# Reading a minibinder interface, one side chain at a time

An asparagine, able both to donate and to accept hydrogen bonds, sits among the hydrophobic side chains of a helix in S-adenosylmethionine decarboxylase proenzyme. That helix and a neighbouring strand form the core of the site for our 64-residue minibinder. All structures and binding outcomes here are computational estimates, and none has been measured.

Target sequence: MHALGTHLLVELKDCQNERLNDVSFIRQAMLDAALEAKATIVDERFHEFSPFGVSGVVVIAESHLTIHTWPEYRYAAVDIFTCGDTLKPEVAALHLANSFLSKNPSIHEVKRGIIGIQNEKVPHKTTGTETENSPEEKGKTQSDERSKDFEVVY

Starting binder: MKYELVPYSFPNPEDPDYSLPAVRIEDDDGNVSYTAGWYPADEVEEALEDPESRKELIEEILNQ

Modelled complex:
Amino acid sequence: MHALGTHLLVELKDCQNERLNDVSFIRQAMLDAALEAKATIVDERFHEFSPFGVSGVVVIAESHLTIHTWPEYRYAAVDIFTCGDTLKPEVAALHLANSFLSKNPSIHEVKRGIIGIQNEKVPHKTTGTETENSPEEKGKTQSDERSKDFEVVY
Amino acid sequence: MKYELVPYSFPNPEDPDYSLPAVRIEDDDGNVSYTAGWYPADEVEEALEDPESRKELIEEILNQ
């Protein structure tokens, strides 16, 4: 199956070290997780909520990591989205489970960007000589442009 | 179903006698998930090197 990206939905359950309201720790853990997965960090932003909880995002060249914490439930939800196959997003997920001492972590993978075209160019090819050639591919047939617009494959 | 021990684990930063092994689970439709838990670090290191210990650890994690 060919997909443009991999999205990990991470449940950090039963976090044991009381760090889910510590924005400095959370920021560093997220940056370290991205680096452990070999990502290139572009930007990051973290926000503390009242009375407790943190949301944060790390933008990476290959997409992003996000977190939202519920210290009152010892739980954090993490999203890790990567494009291509060069990163190991599960490394970042497991790094975070370790950083918060999650007793019962789980990770689910979703493939994103399955948009219907596999190595394809034009759905219906004529076999003749090509015809780009040809004068027949006239710019005067708007259908060529519209067909290509409507049948554009990725 | 395919079960595979992730080929590394992270030691507990507060109790290095334990580490966090994970099992990658892939079903026949290609859906992937991971489950992990805290296990003695020496058991995990043995499982990374020995196939029978690995099978046992995978079963422990899947049934936790």
């Amino acid at each position: 199956m060919h997909a443009l990206g991999t999205h990990l939905l991470v449940e950090l359950k039963d976090c044991q070290n009381e760090r889910l309201n510590d924005v400095s720790f959370i920021r560093q853990a997220m940056l370290d997780a991205a680096l452990e997965a070999k990502a290139t960090i572009v930007d990051e932003r973290f926000h503390e909520f009242s009375p407790f909880g943190v949301s944060g995002v790390v933008v990476i060249a290959e997409s992003h990591l996000t977190i939202h914490t519920w210290p009152e439930y010892r739980y954090a939800a993490v999203d890790i989205f990567t494009c291509g196959d060069t990163l190991k997003p599960e490394v970042a997920a497991l790094h975070l489970a370790n950083s918060f001492l999650s007793k019962n972590p789980s990770i689910h993978e979703v493939k994103r960007g399955i948009i219907g075209i596999q190595n394809e160019k034009v759905p219906h090819k004529t076999t003749g000589t090509e015809t780009e050639n040809s004068p027949e591919e006239k710019g005067k047939t708007q259908s060529d442009e519209r067909s290509k617009d409507f049948e554009v494959v990725y | 179903m395919k079960y595979e021990l992730v080929p590394y684990s992270f030691p507990n930063p507060e109790d290095p006698d334990y580490s966090l092994p994970a099992v990658r689970i892939e079903d026949d439709d290609g859906n992937v998930s991971y489950t992990a838990g805290w296990y003695p670090a020496d058991e995990v290191e043995e499982a990374l090197e020995d196939p029978e210990s690995r099978k046992e650890l995978i079963e422990e994690i899947l049934n936790q």

In the starting model, the binder's Tyr8, Phe10, Leu20, Ala22 and Trp38 meet the target helix that runs through Glu90, Leu94 and Asn98. The binder's Val32 and Tyr34 pair, backbone to backbone, with the target strand at Glu109 and Ile107. Each variant carries one substitution in the binder and is compared with the baseline, the best design so far.

## 1. p.Phe10Ile

Is the p.Phe10Ile variant a weaker or stronger partner for the target? Weaker, the prediction says. Isoleucine keeps this loop position's contacts with target Leu94, His95 and Asn98 but no longer reaches Glu36. The pose shifts, and binder Tyr8 loses its hydrogen bond to target Glu90. Branching so near the backbone may suit the loop poorly.

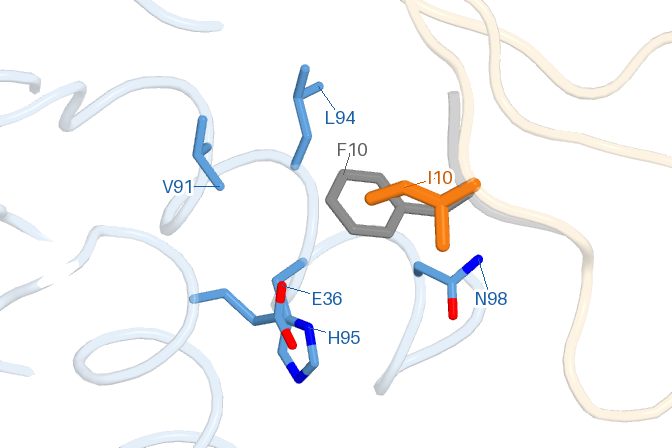
Position 10 in p.Phe10Ile near target Glu36, Val91, Leu94, His95 and Asn98, with the old side chain gray, the new one orange and target residues blue. Here and below, any dashes link polar atoms that lie close in one sampled model; the discussion ignores those that don't recur across predictions.

## 2. p.Trp38Val

Is p.Trp38Val likely to hurt the interaction? Yes, it is predicted to. From its loop, tryptophan lies against target Asn98 and Leu101 and hydrogen-bonds to the Ser102 backbone. Valine only grazes Ser102 and seems too short for the job. Binder Tyr8 and Phe10 also lose their hydrogen bonds to the target.

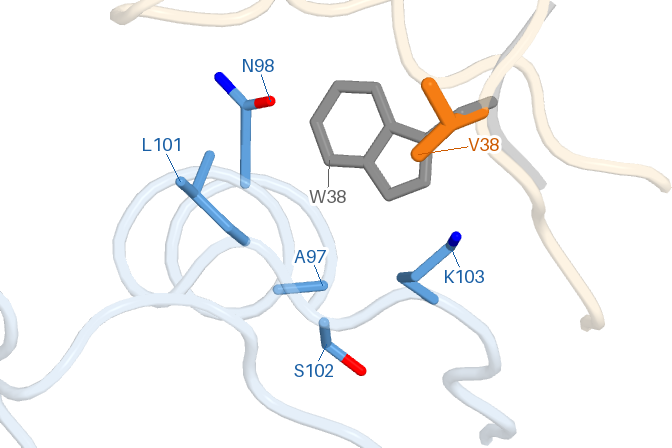
The p.Trp38Val site beside target Asn98, Leu101 and Ser102.

## 3. p.Ala22Gln

Could p.Ala22Gln cost the binder some of its grip? Yes, the computed grip loosens greatly. Alanine, on the binder's second strand, rests against target Leu94. With glutamine, no reliable placement emerges, so we cannot read new contacts. A long polar side chain plausibly does not fit where a methyl group did.

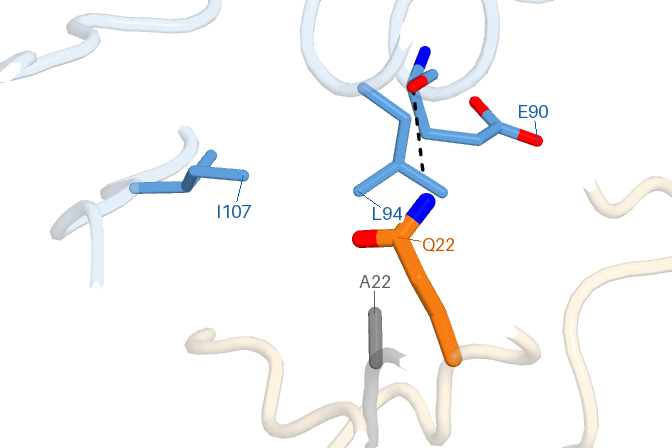
The p.Ala22Gln site with target Glu90, Leu94 and Ile107.

## 4. p.Val6Asn

What is your best estimate: does p.Val6Asn strengthen, weaken or preserve binding? It preserves it, by this prediction. Valine in this loop only brushes target Leu94, and asparagine is similarly distant from Glu90 and Leu94. Binder Tyr8 trades its hydrogen bond to target Glu90 for one to Lys88, perhaps an even exchange. The baseline stays.

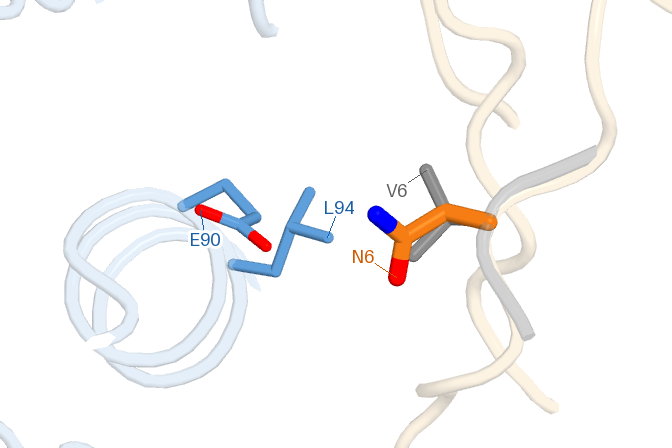
The p.Val6Asn site near target Glu90 and Leu94, with the old binder laid onto the new pose.

## 5. p.Val32His

Is the p.Val32His variant a stronger or weaker binder than the baseline? Much weaker, as modelled. Valine, on the binder's third strand, touches target Glu109 and shares a backbone hydrogen bond with it. Histidine instead bonds to target His108 and contacts Val110, in a different pose. Valine favors strand geometry, and the new contacts apparently cannot replace the lost pairing.

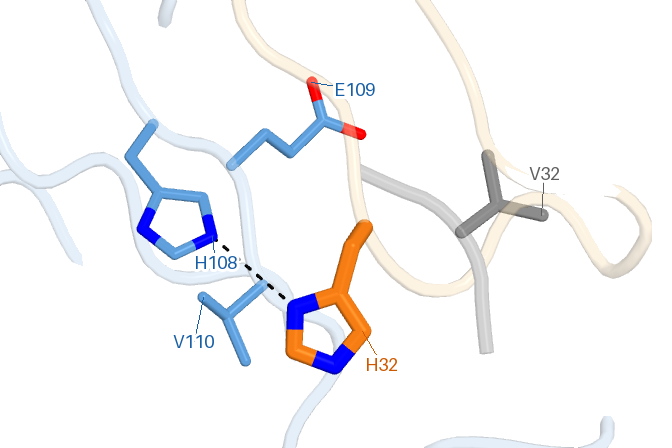
The p.Val32His site with target His108, Glu109 and Val110, the old binder overlaid on the new pose.

## 6. p.Leu20Ile

Suppose we swap in p.Leu20Ile: is that an upgrade? No, it is a large predicted downgrade. Leucine reaches from a loop to nestle against target Ala97 and Asn98, whereas its isomer only skims these and nearby residues. Binder Tyr8 and Phe10 gain contacts, to no avail. Shape seems to matter here beyond hydrophobicity.

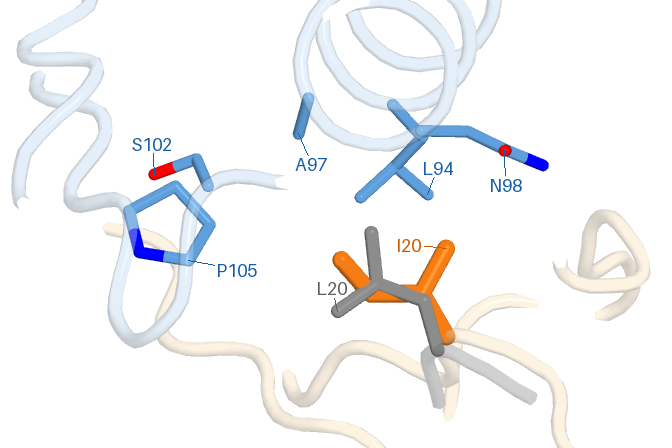
The p.Leu20Ile site among target Leu94, Ala97, Asn98, Ser102 and Pro105.

## 7. p.Tyr8Met

Does p.Tyr8Met make a weaker or stronger partner? Weaker, it appears from the model. Methionine keeps this loop's contact with target Val91 but has no hydroxyl to donate a hydrogen bond to Glu90. Losing that bond without a replacement may explain the cost in this baseline.

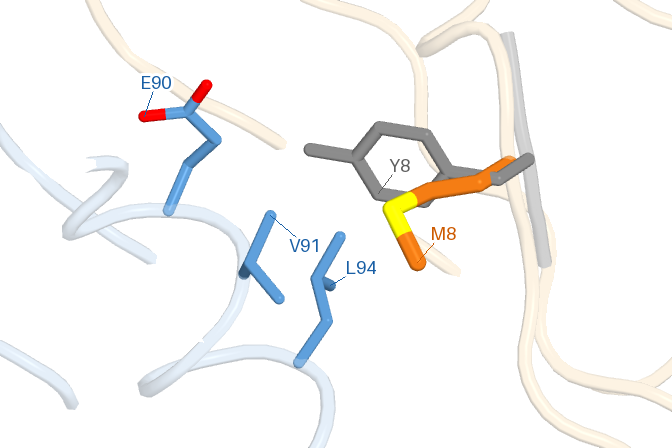
The p.Tyr8Met site beside target Glu90, Val91 and Leu94.

## 8. p.Leu20Glu

Would you expect p.Leu20Glu to hurt the interaction? Yes, the predicted damage is large. Glutamate gives up leucine's fit against target Ala97 and Asn98 for a hydrogen bond to the Asn98 backbone. The pose shifts, bringing binder Val6 against target Leu94. A carboxylate is probably a poor occupant of a space that suits a hydrocarbon.

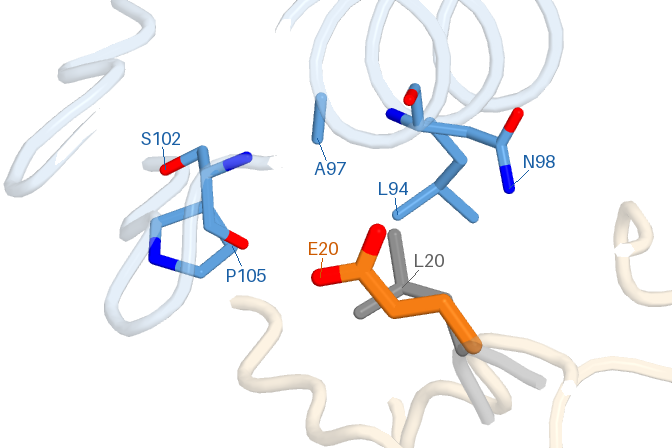
The p.Leu20Glu site with target Leu94, Ala97, Asn98, Ser102 and Pro105.

## 9. p.Trp38Tyr

Could p.Trp38Tyr loosen the binder's grip? No, the modelled grip tightens. Tyrosine keeps an aromatic ring against target Leu101 and hydrogen-bonds to Asn98, where tryptophan bonded to the Ser102 backbone. That combination seems to outweigh binder Phe10 losing its Glu36 contact and its backbone bond to Asn98. This variant becomes the baseline.

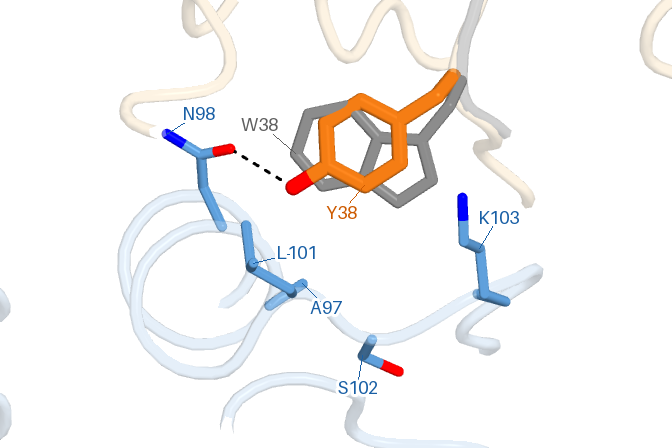
The p.Trp38Tyr site next to target Asn98, Leu101 and Ser102.

## 10. p.Val6Leu

Does p.Val6Leu strengthen, weaken or preserve binding? It strengthens it, by this estimate. Leucine itself only grazes target Glu90 and Leu94, so the benefit is probably indirect. As the pose shifts, binder Glu4 meets target Val153, and binder Glu14 gains a hydrogen bond to target Gln16 and a salt bridge with Arg19. The baseline now carries Leu6 and Tyr38.

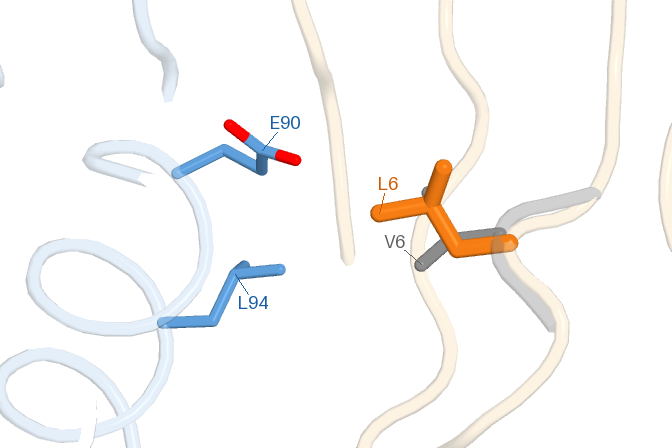
The p.Val6Leu site near target Glu90 and Leu94, with the old binder superimposed on the new pose.

## 11. p.Ser33Asp

Is p.Ser33Asp stronger or weaker than this baseline? Neither: it is predicted to be about on par. Serine, on the pairing strand, touches target His108. Aspartate turns that contact into a hydrogen bond, with a shift in pose. Its gain may be offset by the cost of stripping water from a carboxylate, and Ser33 stays.

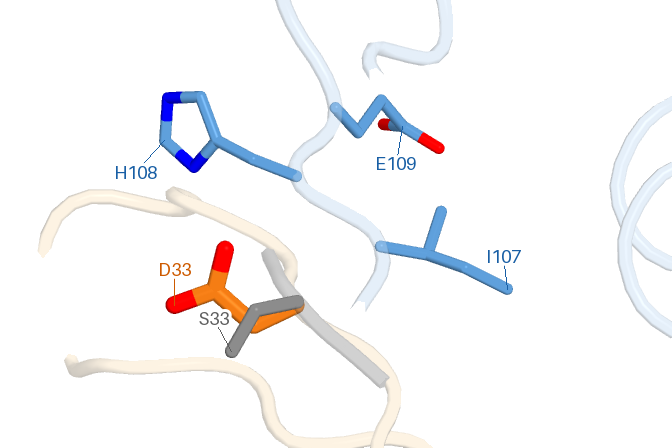
The p.Ser33Asp site along target Ile107, His108 and Glu109.

## 12. p.Leu20Arg

Would swapping in p.Leu20Arg be an upgrade? No, the model gives a steep downgrade. Arginine still touches target Ala97 and hydrogen-bonds to Asn98 and the backbones of Ala97 and Ser102. But the pose shifts and, despite gains elsewhere, binder Ala22 leaves target Leu94, while the Val153 contact and Gln16 bond disappear. Added hydrogen bonds seem unable to replace leucine's fit.

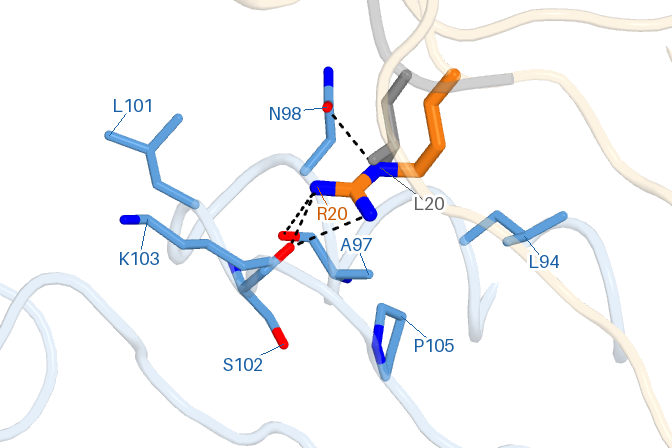
The p.Leu20Arg site surrounded by target Leu94, Ala97, Asn98, Leu101 and Ser102.

## 13. p.Tyr8Phe

Is the p.Tyr8Phe variant a weaker or stronger partner? Apparently neither, as computed. In this baseline, tyrosine contacts target Val91 but no longer bonds to Glu90, so removing its hydroxyl presumably costs little. Phenylalanine touches Glu90, Val91 and Leu94 without a clear gain, and is not kept.

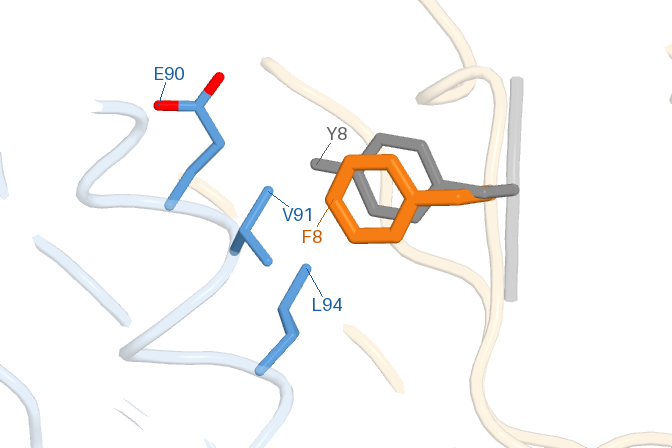
The p.Tyr8Phe site facing target Glu90, Val91 and Leu94.

## 14. p.Glu14Ala

Is p.Glu14Ala likely to harm the interaction? No, predicted binding stays about the same. Alanine gives up this loop's bond to target Gln16 and salt bridge with Arg19, and only brushes Leu101. The pose shifts and binder Glu4 leaves target Val153. Glu14 stays, but those contacts look like an insufficient explanation for the gain with Leu6.

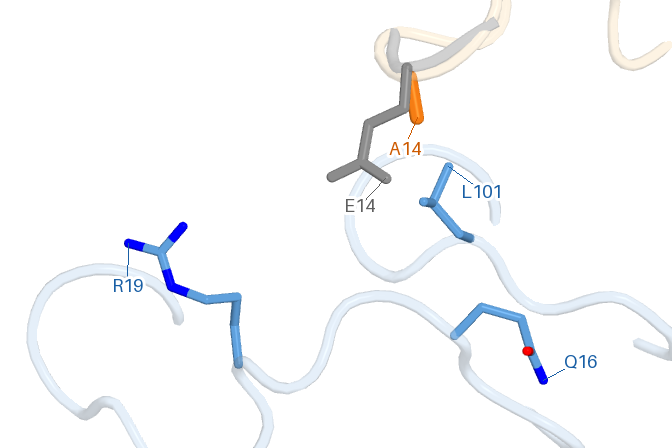
The p.Glu14Ala site with target Gln16, Arg19 and Leu101.

## 15. p.Tyr8Ile

Could p.Tyr8Ile cost some grip? No, the computed grip stays as before. Isoleucine keeps the contact with target Val91, and binder Leu20 gains one with target Leu94. With no Glu90 bond to lose, a nonaromatic hydrophobic side chain seems sufficient. The baseline retains tyrosine.

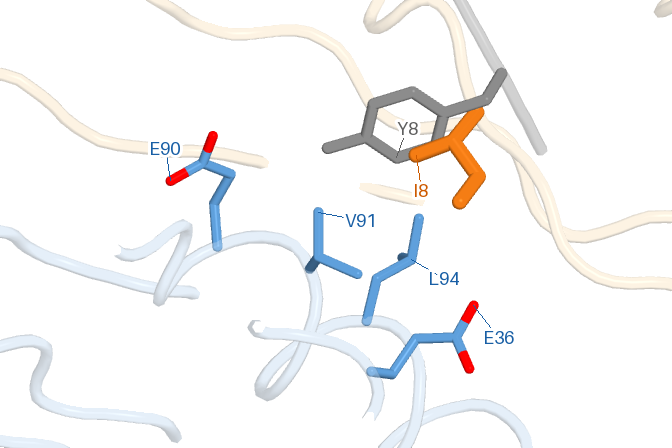
The p.Tyr8Ile site near target Glu36, Glu90, Val91 and Leu94.

## 16. p.Pro21Val

How would you estimate p.Pro21Val: does it strengthen, weaken or preserve binding? It preserves it, in the model. Neither side chain makes lasting contact with the target from this loop. In the shifted pose, binder Leu6 and Tyr8 engage target Glu90 while the Val153 contact and Gln16 bond go, possibly balancing out. Proline stays.

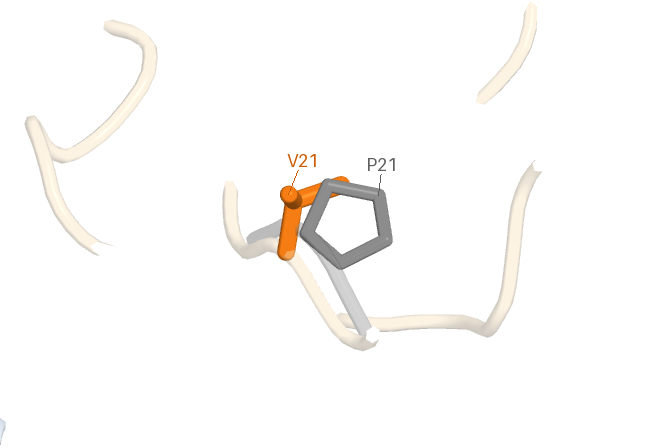
The p.Pro21Val site, with no target residue close enough to be drawn.

## 17. p.Ile58Tyr

Does p.Ile58Tyr bind more strongly or more weakly than the baseline? Far more weakly, by prediction. Isoleucine, in the binder's second helix, just grazes target Val152, and tyrosine has no consistent partner. The pose shifts toward contacts with target Glu90 and loses those with Val153, Gln16 and Arg19. Similar losses were tolerated earlier, so contacts do not explain this result. The ring may disturb the binder's own fold.

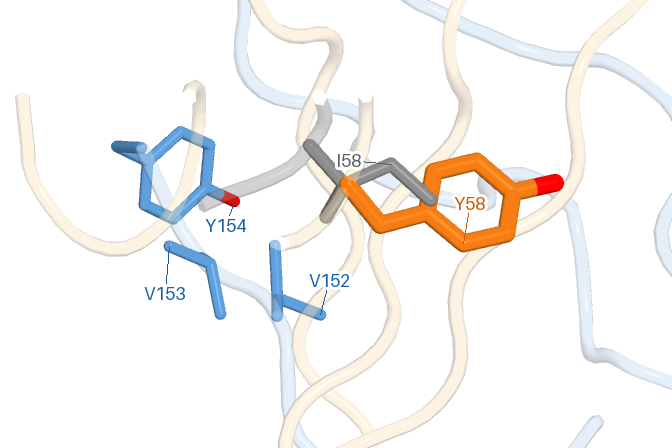
The p.Ile58Tyr site near target Val152, Val153 and Tyr154.

## 18. p.Phe10Leu

Suppose we try p.Phe10Leu: an upgrade? No, the prediction is more of a wash. In this baseline, phenylalanine touches target Glu36, Leu94, His95 and Asn98. Leucine keeps only Leu94 and Asn98, and binder Glu4 loses target Val153. The ring thus seems dispensable, and isoleucine's earlier cost may reflect its branching, though the baselines differ. Phe10 stays.

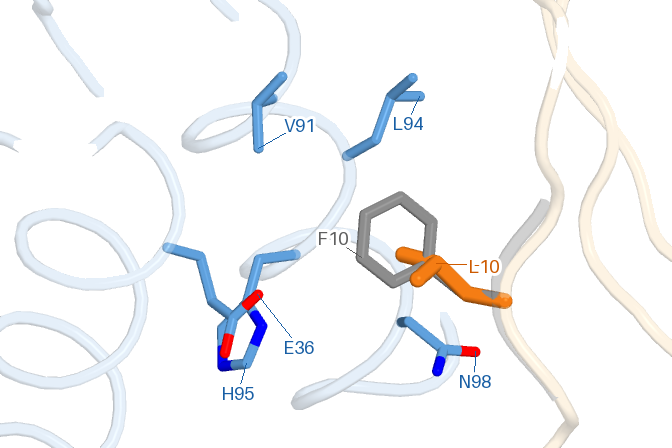
The p.Phe10Leu site with target Glu36, Val91, Leu94, His95 and Asn98.

## 19. p.Lys55Gln

Is the p.Lys55Gln variant a weaker or stronger partner? Neither, the model suggests. From the binder's second helix, neither lysine nor glutamine engages the target consistently, so the charge probably matters little. The pose shifts and binder Glu4 again leaves target Val153. The baseline is unchanged.

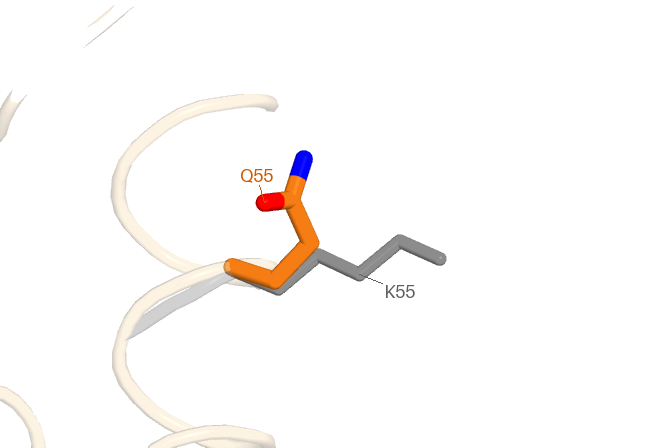
The p.Lys55Gln site, with the old binder laid onto the new pose and no target residue near enough to draw.

## What does this target want from a binder?

The best design is p.Val6Leu + p.Trp38Tyr, which has a confidently modelled interface and is predicted to bind better than the start.

Final binder: MKYELLPYSFPNPEDPDYSLPAVRIEDDDGNVSYTAGYYPADEVEEALEDPESRKELIEEILNQ

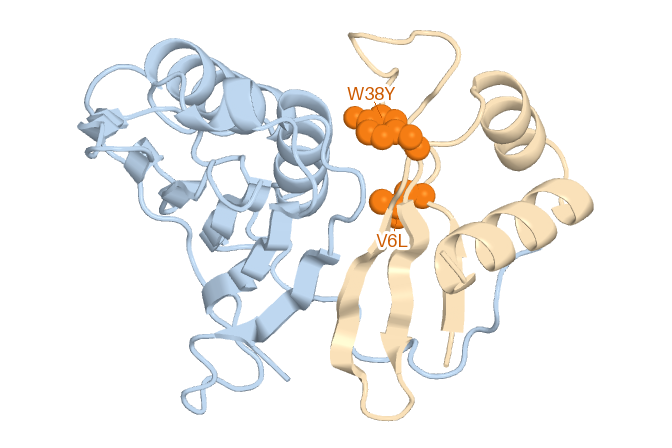
The final complex, with the target pale blue, the binder pale orange and the side chains that differ from the start as orange spheres.

The predictions favor a close fit along the target helix: leucine at binder position 20 against Ala97 and Asn98, a small alanine at 22 against Leu94, and phenylalanine or leucine at 10. At 38 they favor tyrosine, whose ring meets target Leu101 and whose hydroxyl can bond to Asn98. They also favor keeping the strand pairing of binder Val32 and Tyr34 with target Glu109 and Ile107.

At the margins, leucine at binder position 6 is predicted to help, probably indirectly. Position 8 accepts tyrosine, phenylalanine or isoleucine against target Val91 in the final background, although methionine fares worse in the starting one. Positions 14, 21, 33 and 55 tolerate the substitutions tried.

The largest predicted penalties come from isoleucine or a charged residue at 20, glutamine at 22, histidine at 32 and tyrosine at 58. Valine at 38 and isoleucine at 10 are also disfavored. Here the predictions favor preserving shape and backbone pairing over simply adding hydrogen bonds.